The target was a bacterial antibiotic biosynthesis monooxygenase.

Target sequence: MIVRTWIGRAPQENADAYVSFLEGKVFKDIRDINGYHGAYVLRRLINGNNDVEFLVITFWKSMEAIHKFAGDDPTVAIVEDEARALLSTFDEHVKHYDVLYSPGSIKK

Starting minibinder sequence: SRVRYVLAAALTASRRLKEDPGNEARRANFERLYAYLLRYAERYGDEKVFKFLEAVAGVAYKGEDEKDKEAQEVYREIIASQ

Here is the predicted structure of the unmutated complex.
């Protein structure tokens, strides 16, 4: 199991629209890729900053499955034009982690 | 169409900028959303998105309450056509 992580930040006024875009388009498009095992979208409020930080975590069976989604260089982030309009800042590159421990099912 | 997500954000951003016109971050956000929608409208010749942009600019820069209602109505028309 491999975790792919990405961070973006949006103004608070865009935050709901960004989550809706992820749910309604991005995760809808990837849900049927063989080896895709779901996602978490995590939110953090930053003290003294109007921006909201999003940590997007996707779960994959293998790097071969990630290549089907991300292409030949899987470390390059896929950031849609709509997302680029909604976000203040975002990672241009992602990180992949091997999962060494899982406590089982996590409620959403 | 994915443009609806940027339209929704622009509605909120126009109201937020109206509430604090000197806020540089709110202005930068509204202008970034506006620029995306303008490029979209020019690329596809979308007269409804042009009308929407005129309305949200009236809200953001002039505080025109009737323009907010007009922007919402045009937004709903765009959503309904998709």

All the structures and binding effects described here were computed by a prediction model, and none was measured at the bench.

The first mutant changed the binder's valine 3 to proline, alanine 8 to lysine and arginine 76 to aspartate. It came out ahead in the prediction and became the running best. Val3, in the opening loop, had made no lasting contact, whereas Pro3 rested against the target's Glu82. Positions 8 and 76 had no stable partner before or after. The binder's Val6 gained contact with target Leu86, while its Arg2 stopped packing against target Phe21, Lys25 and Glu82. No single swap could take the credit.

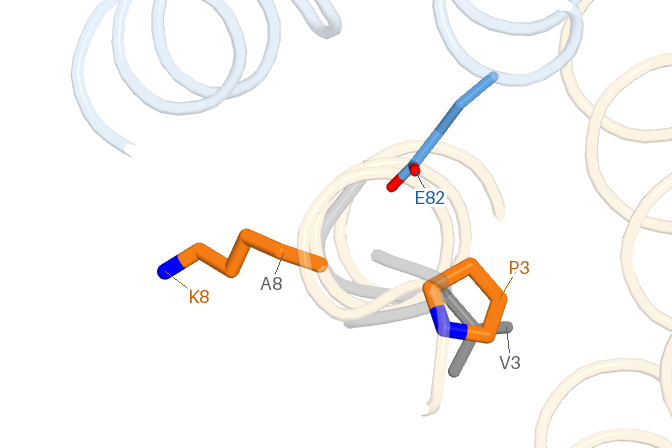
Valine 3 to proline and alanine 8 to lysine are shown with target Glu82, with old side chains gray, new ones orange and target residues blue. These views use one predicted model apiece and draw its polar contacts as dashes; a bond that most other predictions lack is treated as absent in the text.

Swapping arginine 16 to asparagine, arginine 32 to leucine and tyrosine 36 to glutamate was predicted to weaken binding greatly. In the running best, Arg16 lay against target Glu13, Arg32 hydrogen-bonded to the backbone of target Ala85, and Tyr36 covered target Asp81, Glu82 and Ala85. The mutant could not be placed reliably. A glutamate facing two acidic residues may have been repelled, though any of the swaps could have contributed.

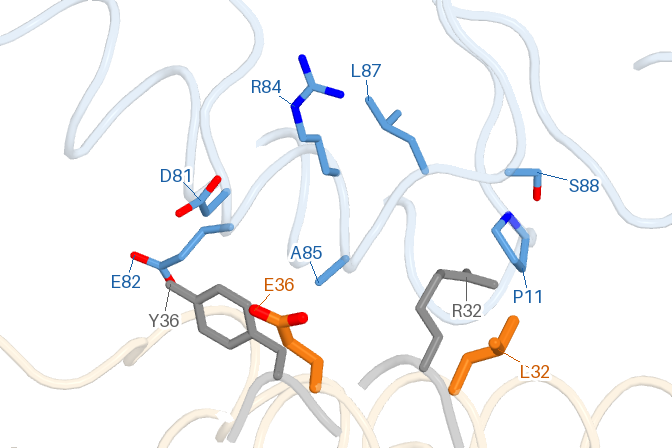
Tyrosine 36 to glutamate and arginine 32 to leucine are shown with target Asp81, Glu82, Arg84 and Ala85.

Tyrosine 5 to phenylalanine, in the binder's first helix, was predicted to be harmless but no better, and was not kept. Both rings sat against the target's Ser20 and Phe21, suggesting that the hydroxyl added little.

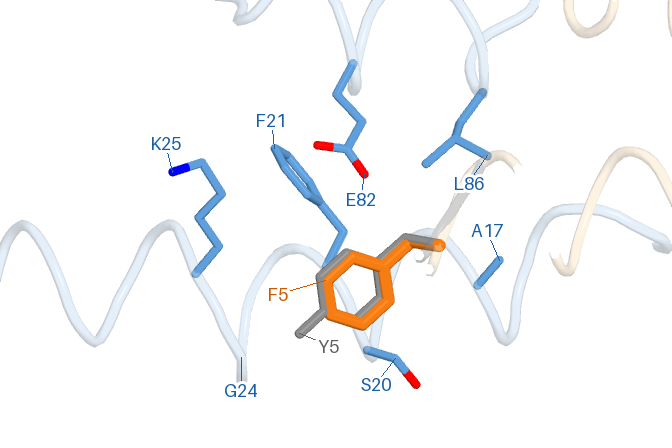
Tyrosine 5 to phenylalanine is shown with target Ser20, Phe21 and their neighbors.

Arginine 32 to glutamate, alone, was strongly disfavored by the calculation. Arginine had reached from the second helix to the backbone of target Ala85, and the mutant had no dependable binding position. Glutamate cannot ordinarily donate a hydrogen bond to a backbone carbonyl, which, along with the reversed charge, may have explained the loss.

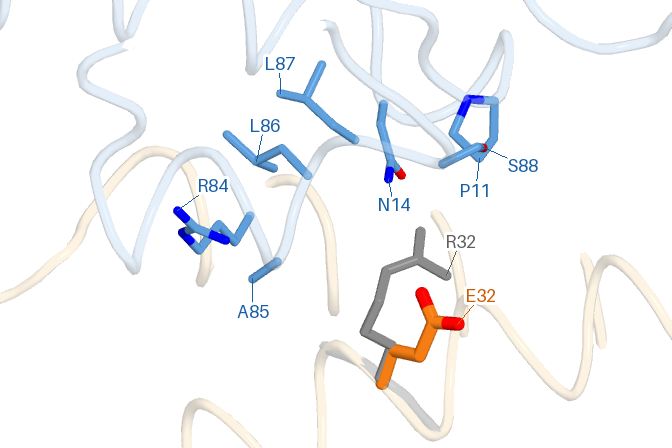
Arginine 32 to glutamate is overlaid on the earlier pose, near target Arg84, Ala85 and Leu87.

Arginine 26 to alanine, also in the second helix, outperformed the running best in silico and was carried forward. Either residue only grazed the target's Glu13, so the contacts did not explain the gain.

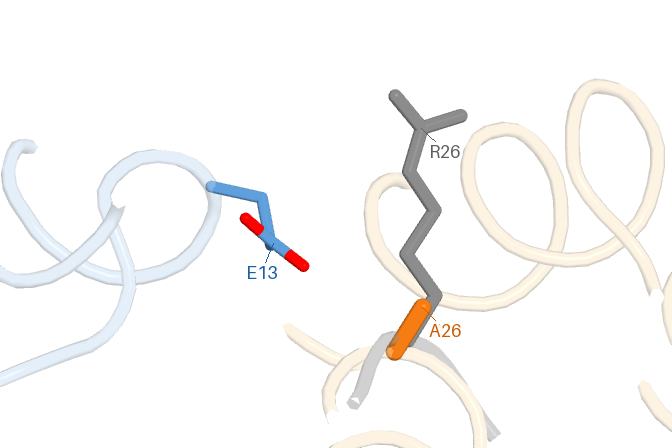
Arginine 26 to alanine is shown beside target Glu13.

Tyrosine 36 to lysine came out far behind in the prediction. The ring's packing across target Asp81, Glu82 and Ala85 gave way to a salt bridge with Asp81. The binder shifted, and its Asn29 lost hold of target Pro11 and Asn14. A charge pair was apparently a poor substitute for a broad aromatic surface.

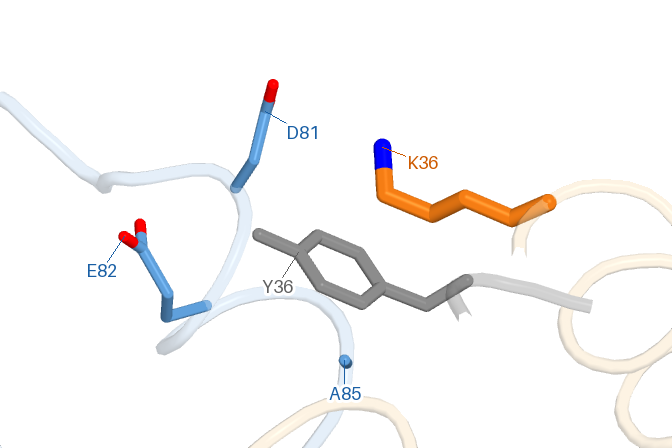
Tyrosine 36 to lysine is shown with target Asp81, Glu82 and Ala85.

The next mutant combined arginine 16 to lysine, asparagine 29 to leucine and tyrosine 36 to phenylalanine, and it underperformed badly in silico. Lys16 added a salt bridge to target Glu13, and Phe36 kept the tyrosine's partners. Leu29 lay against target Pro11, Glu13 and Asn14, but could not make the asparagine's hydrogen bond to Asn14. That made leucine a plausible cause, although its effect was not isolated.

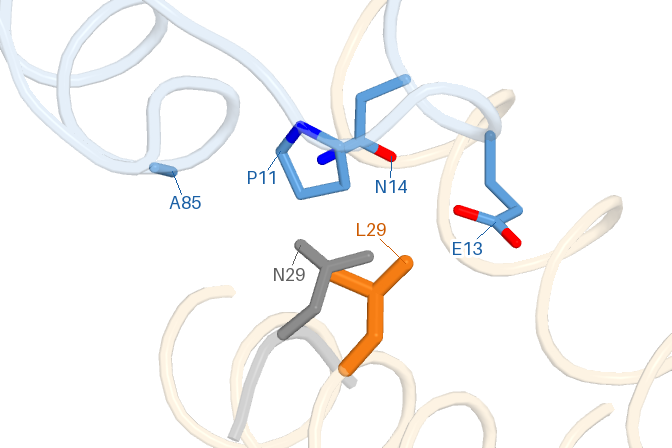
Asparagine 29 to leucine is shown with target Pro11, Glu13 and Asn14.

Asparagine 29 to arginine, by itself, was predicted to be very harmful. Arginine stayed against target Pro11 and formed a salt bridge with Glu13, but the hydrogen bond to Asn14 disappeared. The binder's Arg32 also moved its hydrogen bond from the backbone of target Ala85 to that of Arg84. The longer side chain seemed to disturb a close polar fit.

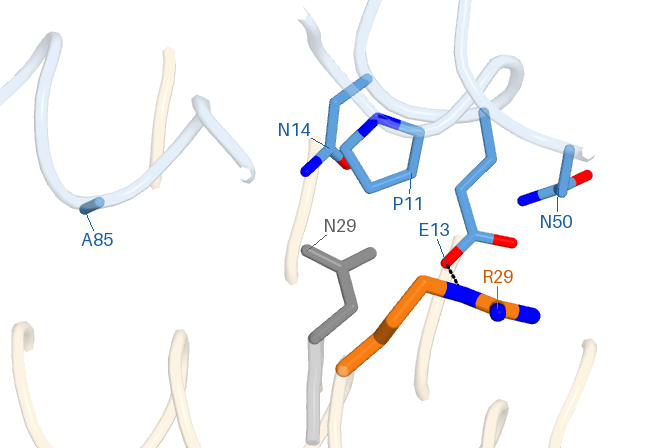
Asparagine 29 to arginine is shown with target Pro11, Glu13, Asn14 and Ala85.

Valine 6 to alanine with arginine 32 to tryptophan was heavily disfavored by the calculation. Val6 had leaned on target Glu82, whereas Ala6 merely brushed Ala85. Trp32 lay across target Asp81, Arg84 and Ala85 without the arginine's backbone hydrogen bond, and the binder sat differently. Either the smaller residue or the bulkier one might have moved it.

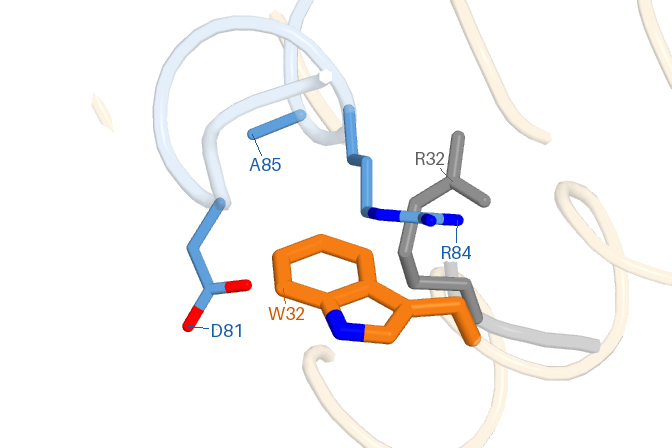
Arginine 32 to tryptophan is shown with target Asp81, Arg84 and Ala85, with the old binder overlaid on the new pose.

Proline 3 to serine with alanine 26 to arginine came out about level in the prediction, leaving the running best unchanged. Ser3 kept the contact with target Glu82 and added a hydrogen bond to it, while Arg26 again only skimmed target Glu13. Since alanine had earlier been favored at 26, the two swaps may have offset each other.

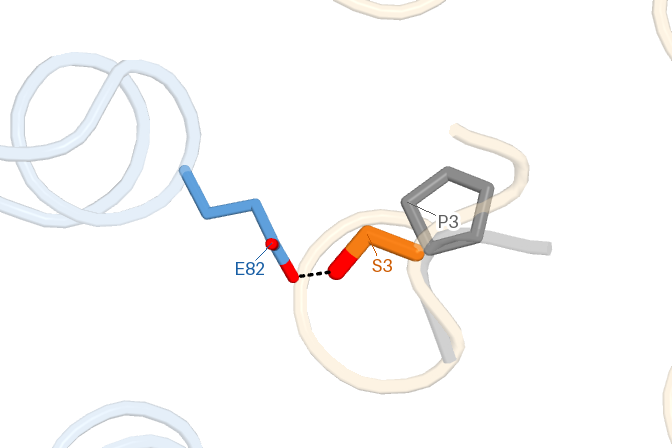
Proline 3 to serine is shown beside target Glu82.

Tyrosine 34 to arginine with glycine 63 to aspartate was predicted to be neutral and was not adopted. Neither position, one in the second helix and one in a loop, engaged the target consistently before or after.

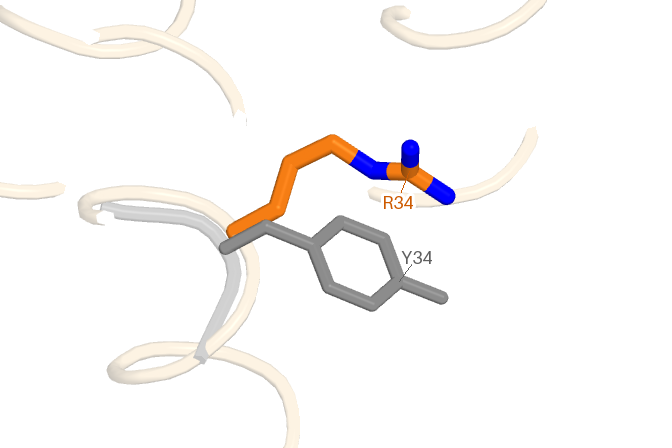
Tyrosine 34 to arginine is shown with no target residue near enough to draw.

Asparagine 29 to serine was predicted to weaken binding sharply. Serine preserved the hydrogen bond to target Asn14 but lost the packing against Pro11, the reverse of leucine and arginine. Asparagine probably suited this spot because it could do both.

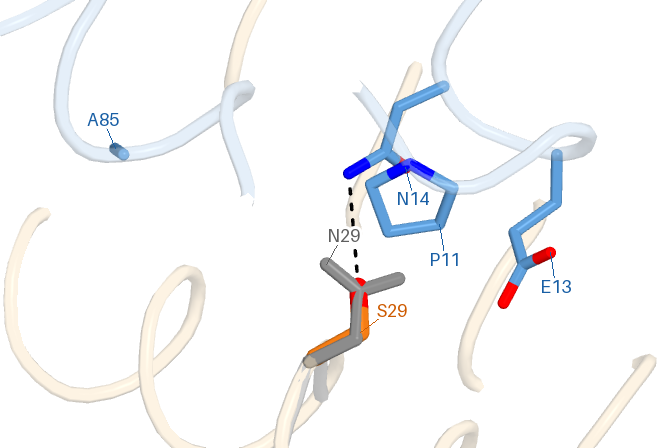
Asparagine 29 to serine is shown with target Pro11, Glu13 and Asn14.

Arginine 4 to lysine with threonine 12 to alanine, both in the first helix, was predicted to strengthen binding and became the running best. Arg4 had lacked a stable partner, but now the backbones of Lys4 and Tyr5 hydrogen-bonded to target Glu82. Free amide groups at the start of a helix are natural partners for a carboxylate. Ala12 hardly reached target Glu13, where threonine had rested, and the binder's Lys8 gained contact with target Asp16. Meanwhile, its Arg32 and Leu33 lost packing around target Ala85. The first helix may have seated better, through either swap or both.

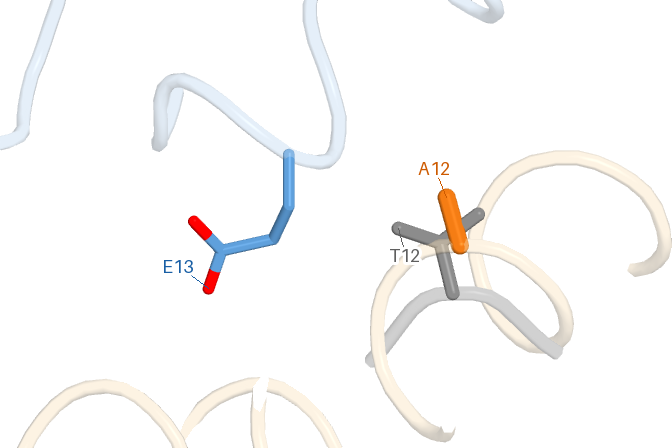
Threonine 12 to alanine is shown beside target Glu13.

Lysine 8 to serine with alanine 26 to asparagine fell far behind in the prediction. Lys8 had stretched along target Asp16, Ala17 and Ser20, while the short serine held none of them. The binder's Tyr5 also lost its backbone bond to target Glu82. Position 26 remained marginal, so losing the long lysine was the likelier cause.

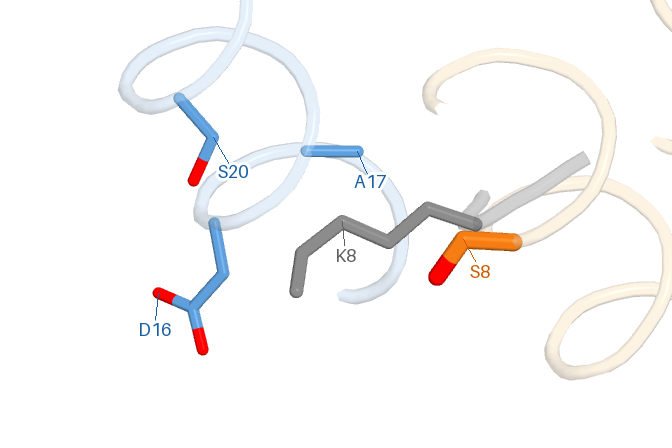
Lysine 8 to serine is shown with target Asp16, Ala17 and Ser20.

Valine 6 to leucine, alanine 9 to serine and alanine 26 to methionine together underperformed by a wide margin in silico. Leu6 added contact with target Leu86, Ser9 added a hydrogen bond to the backbone of target Glu13, and Met26 found no lasting partner. However, the binder's Pro3 left target Glu82, and its Tyr5 lost both target Phe21 and the backbone bond to Glu82. Larger residues on this face may have unseated the start of the helix.

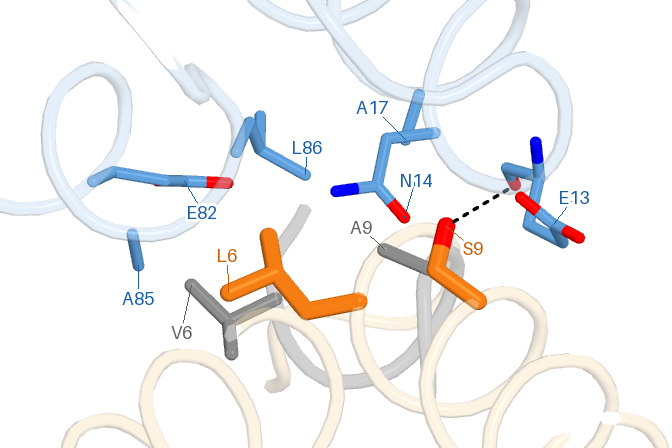
Alanine 9 to serine and valine 6 to leucine are shown with target Glu13, Asn14, Glu82 and Leu86.

Tyrosine 36 to proline was disfavored by the calculation. Tyrosine had rested on target Asp81 and Ala85, and proline kept neither contact. Proline also tends to disrupt helices, although the missing ring may have been reason enough.

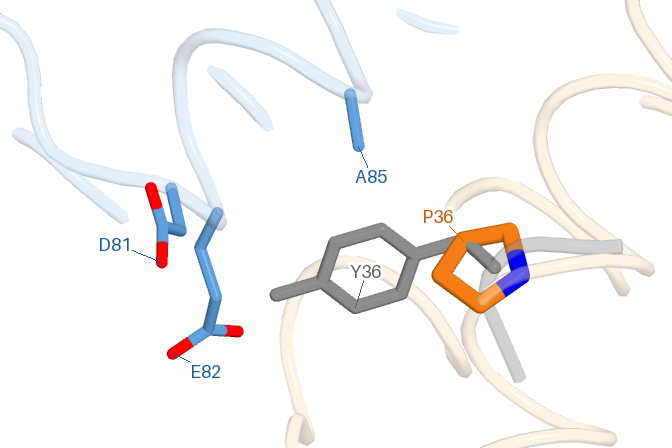
Tyrosine 36 to proline is shown with target Asp81, Glu82 and Ala85.

The overall best design therefore carried valine 3 to proline, arginine 4 to lysine, alanine 8 to lysine, threonine 12 to alanine, arginine 26 to alanine and arginine 76 to aspartate. It came out far ahead of the start in the prediction, with a confidently modelled interface.

Final sequence: SRPKYVLKAALAASRRLKEDPGNEAARANFERLYAYLLRYAERYGDEKVFKFLEAVAGVAYKGEDEKDKEAQEVYDEIIASQ

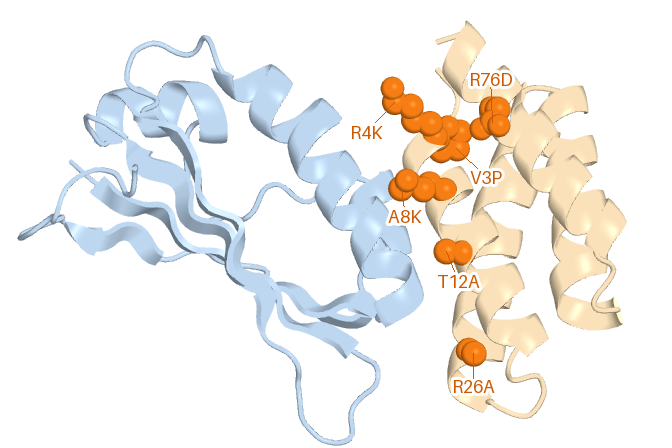
The final complex is shown with the target pale blue, the binder pale orange and side chains that differ from the start as orange spheres.

Against this target, the predictions favored a binder that engaged through two helices. The first offered the backbone of positions 4 and 5 to target Glu82, flanked by Pro3 and Val6. It carried an aromatic ring at 5 for target Ser20 and Phe21, and a long lysine at 8 for target Asp16, Ala17 and Ser20. Valine at 6 and alanines at 9 and 12 were also favored, although these, like Lys8, were judged only in combined swaps. Further along, Arg16 rested on target Glu13.

The clearest preferences lay in the second helix: asparagine at 29 to pack against target Pro11 and hydrogen-bond to Asn14, arginine at 32 for the backbone of target Ala85, and tyrosine at 36 to cover target Asp81 and Ala85. At the peripheral position 26, alanine was preferred to arginine. The calculations argued against resizing Asn29, reversing the charge at 32 or removing the ring at 36, and new salt bridges to the target's acidic residues did not make up for the packing and hydrogen bonds they replaced.